Client: What is the target, and where does the binder sit?

Consultant: It is the ascorbate-specific EIIA component of a phosphotransferase system from Bacillota. A 66-residue minibinder lays two helices across a surface formed mainly by target loops and helices. The structures are computed, and every effect on binding is a judgment from a model's assessment of the interface, with nothing measured.

Client: Here is the target sequence: MLSDLLNAHTIQVEDGSAYTWEDAIRKAAQPLIDLKFVETAYVDSMIDVVKEEGPYINIGPQVALAHARPNDSVHKIGLSLLKTNSSVDLVSEDHPVKLWFVLAATDSNSHLSVIQQLMTVLTNNDILNKLLEAPTVDAVMDALDEADEAEQ

And here is the starting binder: GPMTPEEEERERKLLLRRDDLIHGMQRAVSREVQALGASGGEWHEIFVRQIARLVAAMEQADRESQ

Structure prediction before any mutation:
């Protein structure tokens, strides 16, 4: 369940209007750094790939999913979310983003499982719109709980 | 018991290959989303198709690593 990976410790809701896209990724990852799931070098790697390859992490309207290859800087599987109330342009104004997911992956089976759970939420337009409009961490968690119940 | 060095290397290679497949899926989704422009209604179909392709590719990679 996606709600097992995302909770009040790993979800943030902020204004975002003063952020660069690099700031947004680092802020989104900060709970995973604080929990010791990743080191800052792992987050640097995510940003470097976007700089080299462009905004490939923009995987849907207002949605980004950042991750890097498993290496010595990632220690535990985890997922974090920063929701910004103002969109932040990922690299260019063609890629506005409000939902900044960061995935820490240590093994390929857990990696695939998290991607599948995330895509279940993202392909439900009703849930996605609730996430995009959520004004608080509690509203984000309510939308995730609704997504889990819909799978019942 | 603990894996042998050979089993560890095989698992490491499979992990890297799976990560490459996931990265490729993200690039494919991003290219398709960009090609559609601002239409929000069709991007979920892109996800569904690309996830199915990713799952199939990962199952093939698993079979080949046996």
């Amino acid at each position: 369940m996606l709600s097992d990976l995302l909770n009040a410790h790993t979800i943030q809701v902020e204004d975002g209007s003063a952020y660069t896209w690099e700031d947004a990724i680092r802020k989104a990852a900060q709970p995973l750094i604080d929990l010791k799931f990743v080191e800052t070098a792992y987050v640097d790697s995510m940003i470097d790939v976007v700089k080299e390859e462009g905004p490939y992490i923009n995987i849907g309207p207002q949605v980004a999913l950042a991750h890097a290859r498993p290496n010595d800087s990632v220690h535990k599987i985890g997922l974090s979310l920063l929701k910004t109330n103002s969109s932040v342009d990922l690299v260019s104004e063609d890629h506005p983003v409000k939902l900044w997911f960061v995935l820490a992956a240590t093994d390929s089976n857990s990696h695939l499982s998290v991607i599948q759970q995330l895509m279940t939420v993202l392909t439900n337009n009703d849930i996605l719109n609730k996430l995009l409009e959520a004004p608080t961490v509690d509203a984000v968690m309510d939308a995730l709980d609704e997504a889990d119940e819909a799978e019942q | 018991g603990p894996m042998t060095p050979e089993e560890e290397e095989r698992e490491r290679k499979l992990l890297l290959r799976r990560d490459d497949l996931i990265h490729g899926m993200q690039r494919a989704v991003s290219r398709e989303v960009q090609a559609l422009g601002a239409s929000g209604g069709e991007w979920h179909e892109i996800f569904v198709r690309q996830i199915a392709r990713l799952v199939a590719a990962m199952e093939q990679a698993d079979r080949e690593s046996q």

Taking that as the parent sequence, what does W to H at position 43 do?

Consultant: It is predicted to diminish binding. W43, on the binder's second helix, touches target G60, P61, L122 and L128. Histidine reaches only the first two, and binder F47 loses target M119 and T123. The smaller ring probably fills this patch less well.

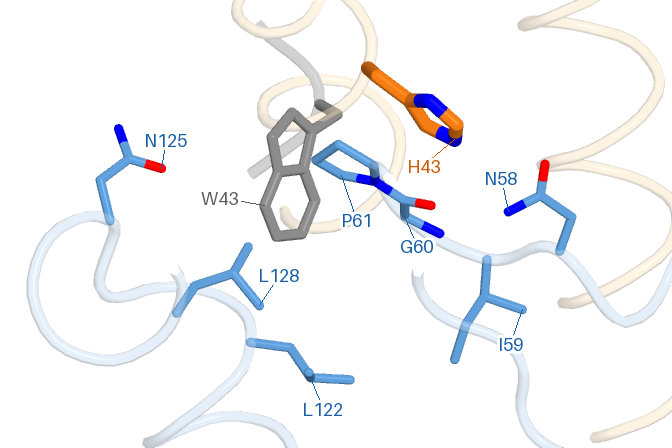
W to H at position 43 near target G60, P61, L122 and L128, with the old side chain gray, the new one orange and target residues blue. Throughout, dashed lines are the polar contacts of just the one model drawn; the text goes by what most predictions agree on, which may be fewer bonds.

Client: What about I to T at position 22 with Q to I at position 26?

Consultant: That variant ranks far lower. On the parent's first helix, I22 meets target H111, while Q26 lies against target Y56 and I59 and hydrogen-bonds to H67 and the L65 backbone. Isoleucine's side chain cannot form such bonds, but the variant has no reliable placement, and neither edit can be blamed alone.

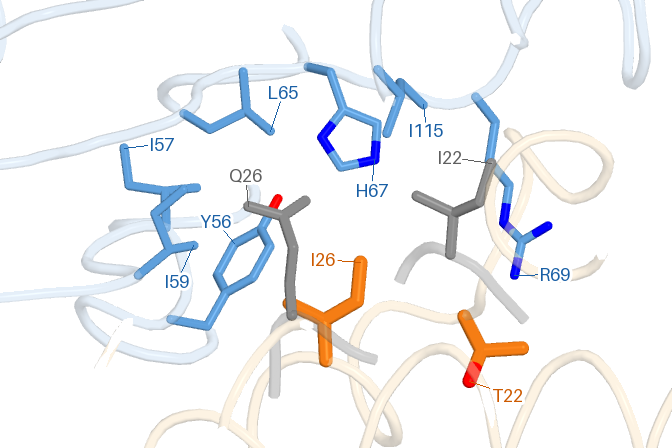
I to T at position 22 and Q to I at position 26, near target Y56, L65 and H67.

Client: And D to G at position 20?

Consultant: It is expected to hurt greatly. D20 forms a salt bridge with target R69. Glycine removes the charge and may loosen the helix, although the model leaves the new arrangement uncertain.

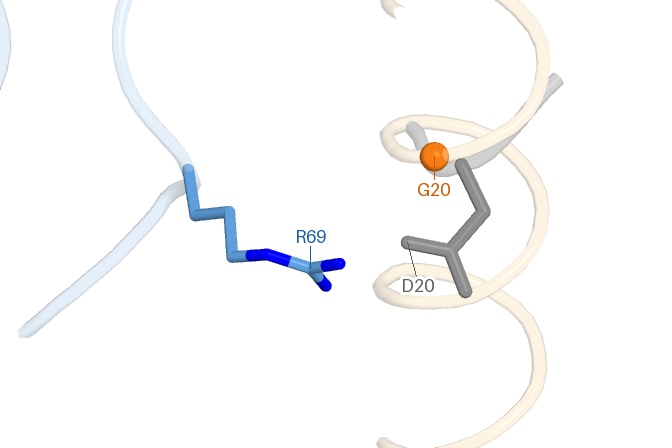
D to G at position 20, beside target R69.

Client: How does G to I at position 40 fare with M to V at position 58?

Consultant: The pair comes out behind in the prediction. G40 sits in a binder loop with no consistent target contact, and M58 rests on target L112. The variant cannot be placed confidently, so the cause is unresolved.

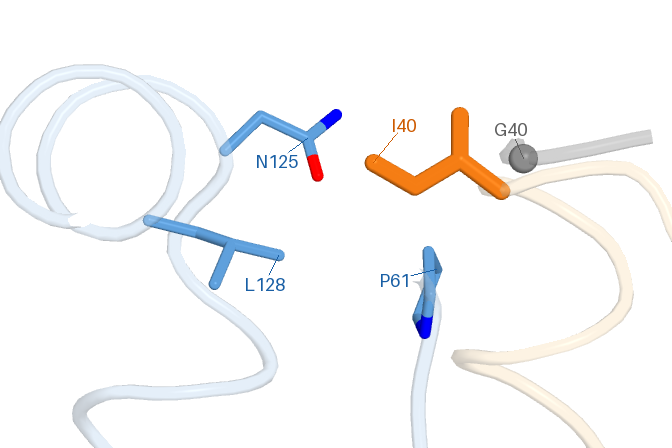
G to I at position 40, near target P61, N125 and L128.

Client: What about S to A at position 30?

Consultant: It is predicted to bind worse. S30 touches target Y56 and hydrogen-bonds to the N58 backbone. Losing the hydroxyl is a plausible cause, though there is no dependable structure to confirm it.

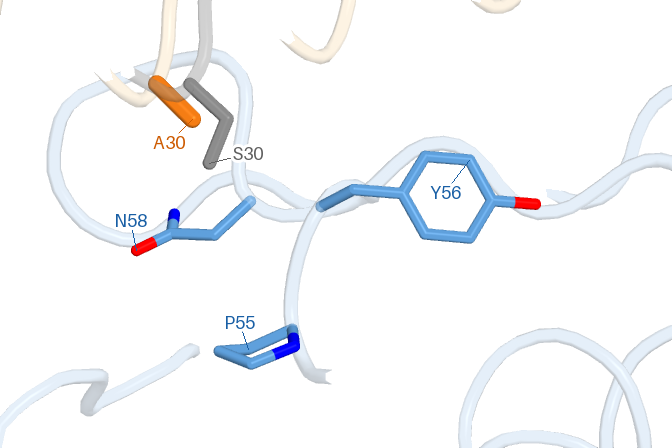
S to A at position 30, near target Y56 and N58.

Client: And M to S at position 58?

Consultant: It ranks about level, so the parent sequence stays. Serine only grazes target L112, where methionine rested. Binder E11 gains a hydrogen bond to target S108, while binder Q34 and W43 lose contacts. A long side chain seems dispensable here.

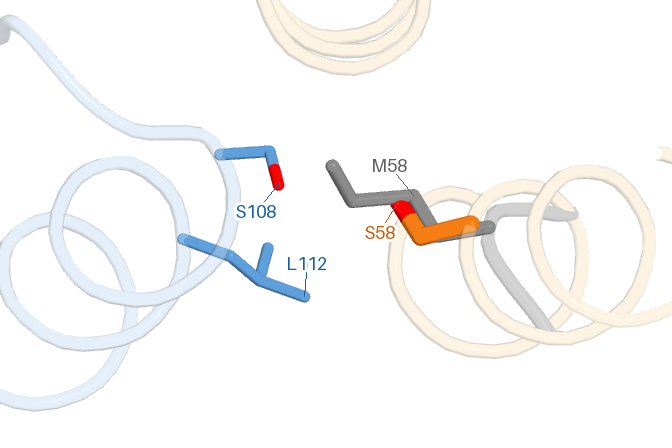
M to S at position 58, near target S108 and L112.

Client: What does R to I at position 18 do?

Consultant: It is predicted to boost binding greatly, and it enters the parent sequence. Arginine touched target S108 and hydrogen-bonded to N109. Isoleucine gives up that bond but lies against both S108 and H111. Binder L15 also reaches target H111, and binder E11 engages target D107 and S108, although a few other contacts disappear. A compact nonpolar side chain probably seats this end of the helix better.

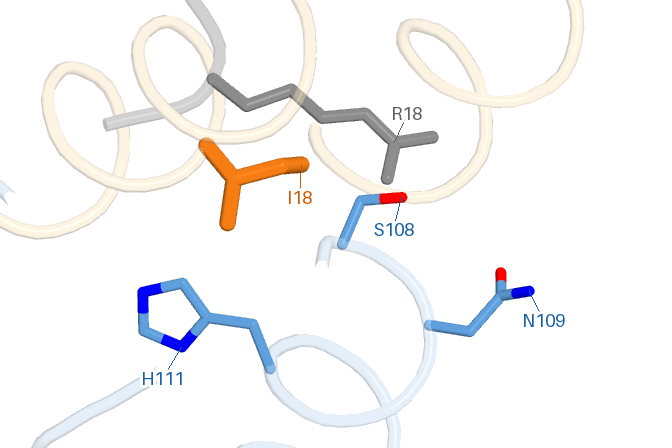
R to I at position 18, near target S108, N109 and H111.

Client: On that parent, what about Q to H at position 26?

Consultant: It ranks far lower. Histidine keeps the bond to the target's L65 backbone and adds contacts, including I57 and the Y56 backbone, but loses the hydrogen bond to H67. The right polar geometry appears to matter more than extra contact.

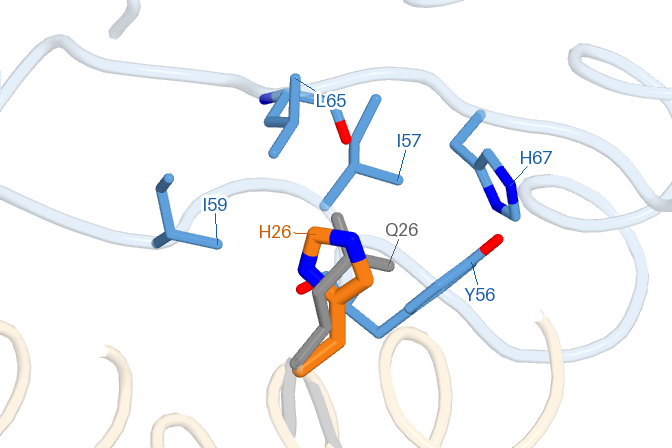
Q to H at position 26, among target Y56, I57, L65 and H67.

Client: And W to L at position 43?

Consultant: That is predicted to bind much worse. In this parent, W43 spans the target loop from N58 to P61 and hydrogen-bonds to the I59 backbone. Leucine makes no lasting contact, probably for lack of reach, and binder Q26 loses its bond to target H67.

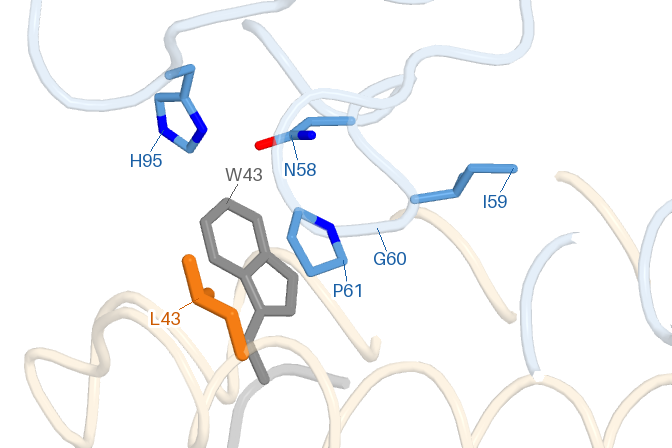
W to L at position 43, beside target N58, I59, G60 and P61.

Client: How about Q to N at position 26?

Consultant: It comes out far behind in the prediction. Asparagine keeps the amide but is one carbon shorter, so it may fail to bridge target L65 and H67. The model gives no trustworthy placement to check that.

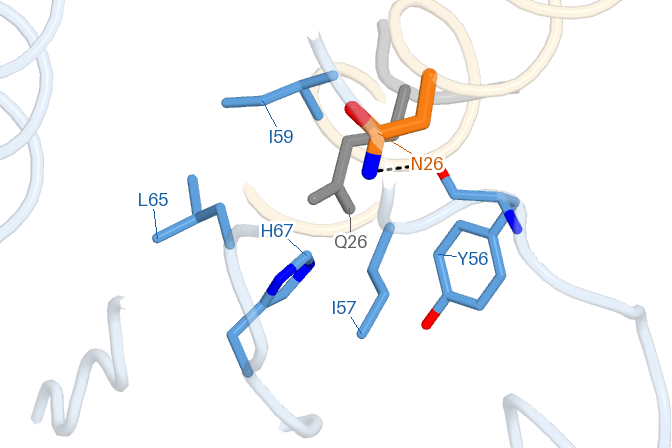
Q to N at position 26, near target Y56, L65 and H67.

Client: What happens with D to P at position 19?

Consultant: It is expected to hurt. D19 touches target P70 and hydrogen-bonds to H67. Proline touches R69 and P70 but lacks that bond, and binder I22 loses target H111. Proline may also strain the helix.

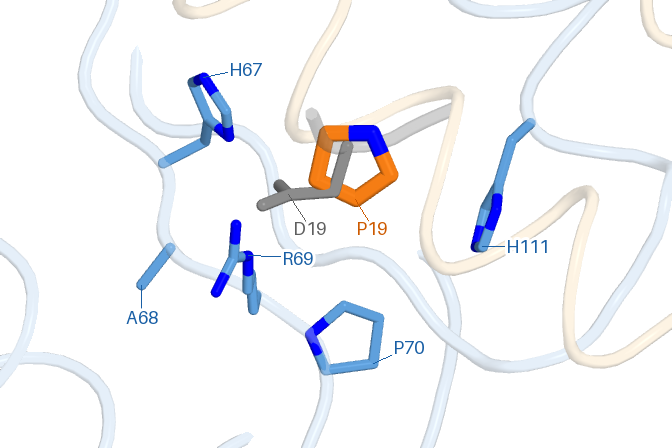
D to P at position 19, near target H67, R69 and P70.

Client: And E to R at position 11?

Consultant: Predicted binding is about unchanged, and E11 stays. Glutamate hydrogen-bonds to target S108 but sits near the negative D107. Arginine avoids that repulsion and bonds to target N109 instead, so gain and loss may cancel.

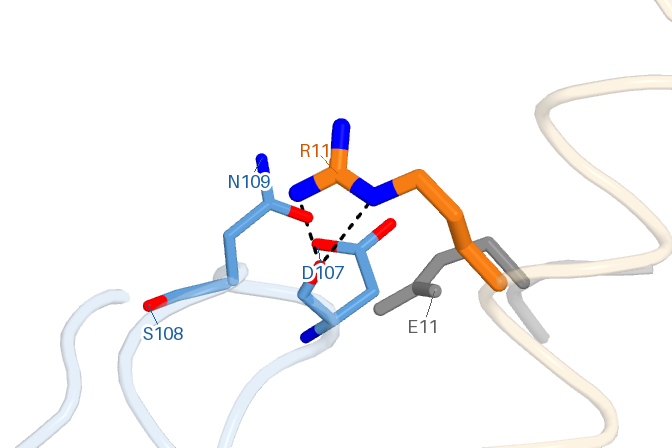
E to R at position 11, near target D107, S108 and N109.

Client: What about E to I at position 59?

Consultant: It ranks about the same and is not kept. E59 touches target L112 and hydrogen-bonds to Q116, whereas isoleucine merely brushes Q116. Those contacts apparently contribute little.

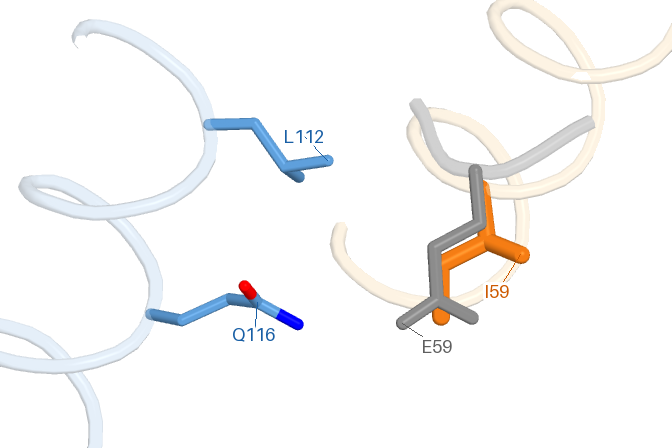
E to I at position 59, near target L112 and Q116.

Client: How does Q to E at position 26 fare with F to Y at position 47?

Consultant: Together they are predicted to diminish binding. E26 still bonds to target H67 but loses the L65 backbone, perhaps because glutamate lacks the amide's hydrogen donor. Y47 leaves target I59, adds G60, P61 and T123, and bonds to the L122 backbone. Their separate effects are unknown.

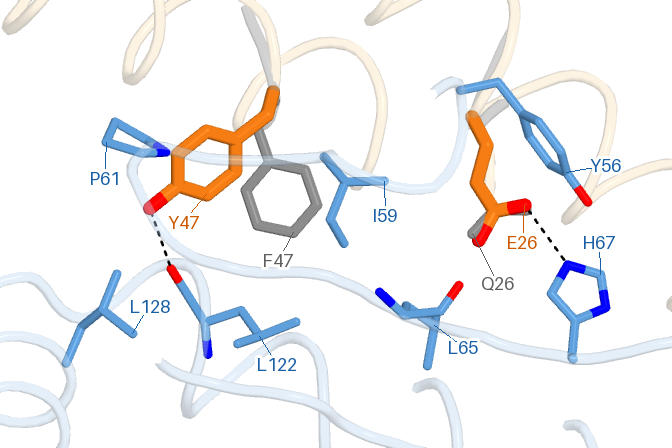
Q to E at position 26 and F to Y at position 47, near target I59, L65, H67 and L122.

Client: And I to L at position 22?

Consultant: It is predicted to bind better, and it joins the parent sequence. Both side chains touch target H67 and I115, but leucine trades H111 for L65. Binder D19 gains a hydrogen bond to target H111, and binder F47 reaches target M119. Branching farther from the backbone probably suits this largely nonpolar spot.

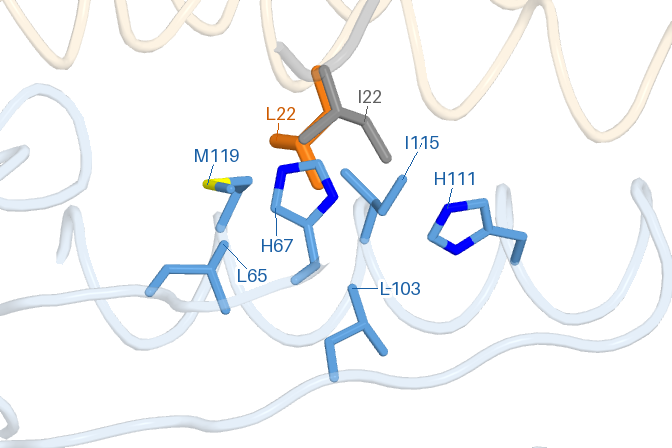
I to L at position 22, among target L65, H67, H111 and I115.

Client: What does D to L at position 19 do?

Consultant: It is expected to hurt badly. D19 now hydrogen-bonds to both target H67 and H111. Leucine touches target P70 and A105 but bonds to neither histidine, which suggests that they need a polar partner.

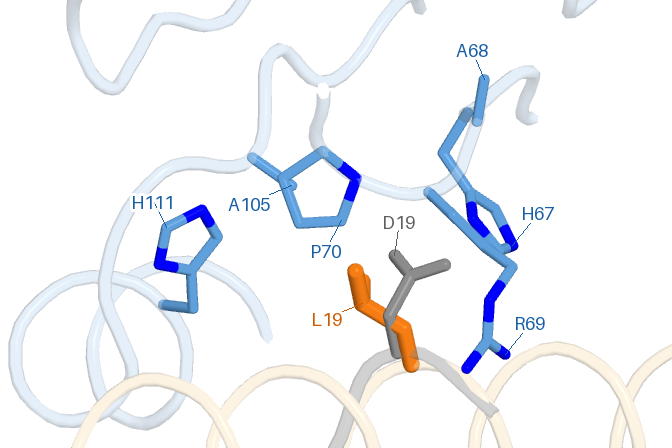
D to L at position 19, near target H67, P70, A105 and H111.

Client: What about Q to S at position 26 with M to V at position 58?

Consultant: That variant ranks lower. Serine keeps only target Y56, losing I59 and both hydrogen bonds. Valine keeps target L112 but loses I115, as does binder L22. Both side chains are shorter, and either could contribute.

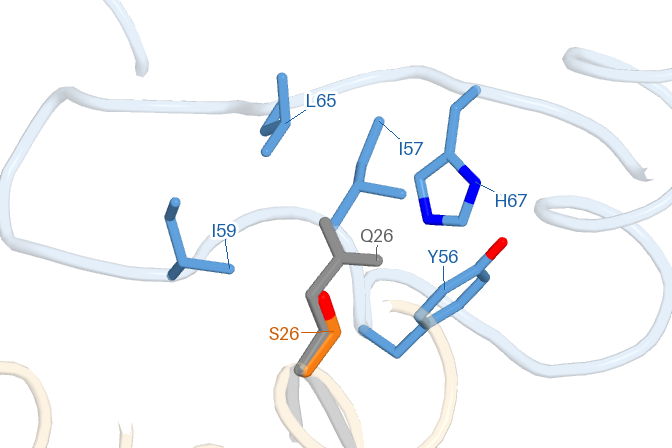
Q to S at position 26, near target Y56, I59, L65 and H67.

Client: And E to D at position 11 with I to A at position 51?

Consultant: The pair comes out ahead in the prediction, and both enter the parent sequence. D11 keeps the hydrogen bonds to target S108 without glutamate's close charge opposition to D107. A51 keeps target M119 but loses T123, while binder V55 and D62 gain target M119 and L112, respectively. Less repulsion or a closer-fitting second helix could explain it, but neither edit is isolated.

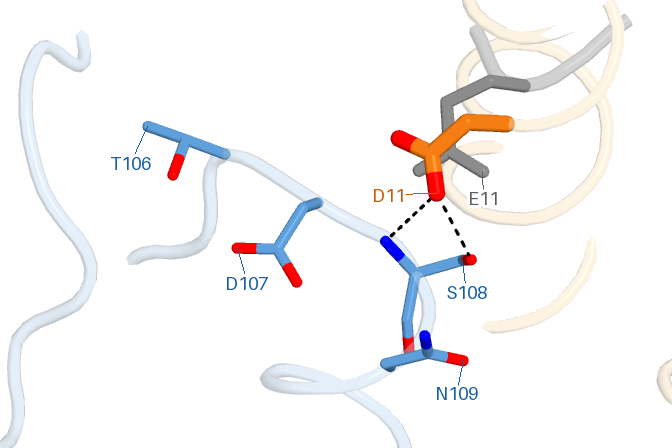
E to D at position 11, near target D107 and S108.

Client: How about W to E at position 43 with F to L at position 47?

Consultant: It is roughly even in the prediction, so the parent sequence stays. E43 retains only target G60 and P61, and L47 retains target I59 and L122. Binder H44 gains target P61 and a bond to the L122 backbone, which may compensate. The contacts do not fully explain why losing tryptophan is tolerated here.

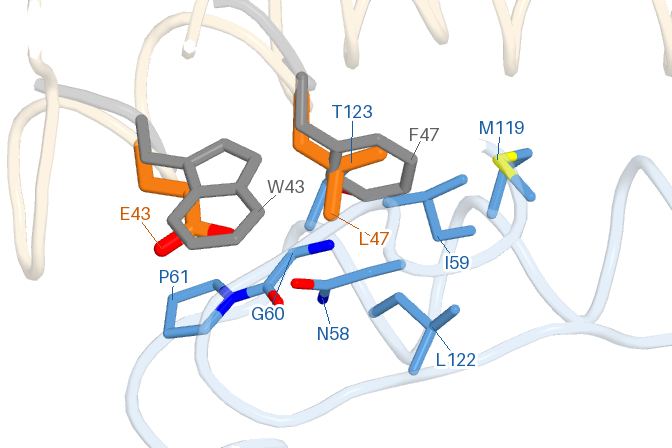
W to E at position 43 and F to L at position 47, near target I59, G60, P61 and L122.

Client: Which design ranks highest overall?

Consultant: The one carrying E to D at position 11, R to I at position 18, I to L at position 22 and I to A at position 51. It is predicted to bind far better than the start, with a confidently modelled interface.

Its sequence is: GPMTPEEEERDRKLLLRIDDLLHGMQRAVSREVQALGASGGEWHEIFVRQAARLVAAMEQADRESQ

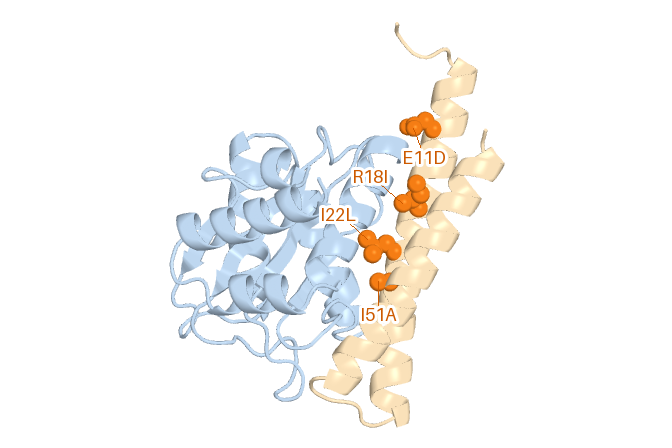
The final complex, with the target pale blue, the binder pale orange and side chains that differ from the start as orange spheres.

Client: So what does this target want from a binder?

Consultant: On the first helix, the predictions favor nonpolar side chains at 18 and 22: isoleucine against target S108 and H111, and leucine against target L65 and I115. Around them they favor precise polar partners: binder D19 for target H67 and H111, binder D20 for target R69, and binder Q26 for target H67 and the L65 backbone.

On the second helix, they favor W43 on the target's N58 to P61 loop, with F47 beside it on target I59 and L122, although one joint replacement holds level. Binder positions 11, 58 and 59 look more tolerant, and D11 with A51 is favored as a pair. The predictions argue against replacing Q26 even with close relatives, removing the aspartate at 19 or 20, or shrinking W43 on its own.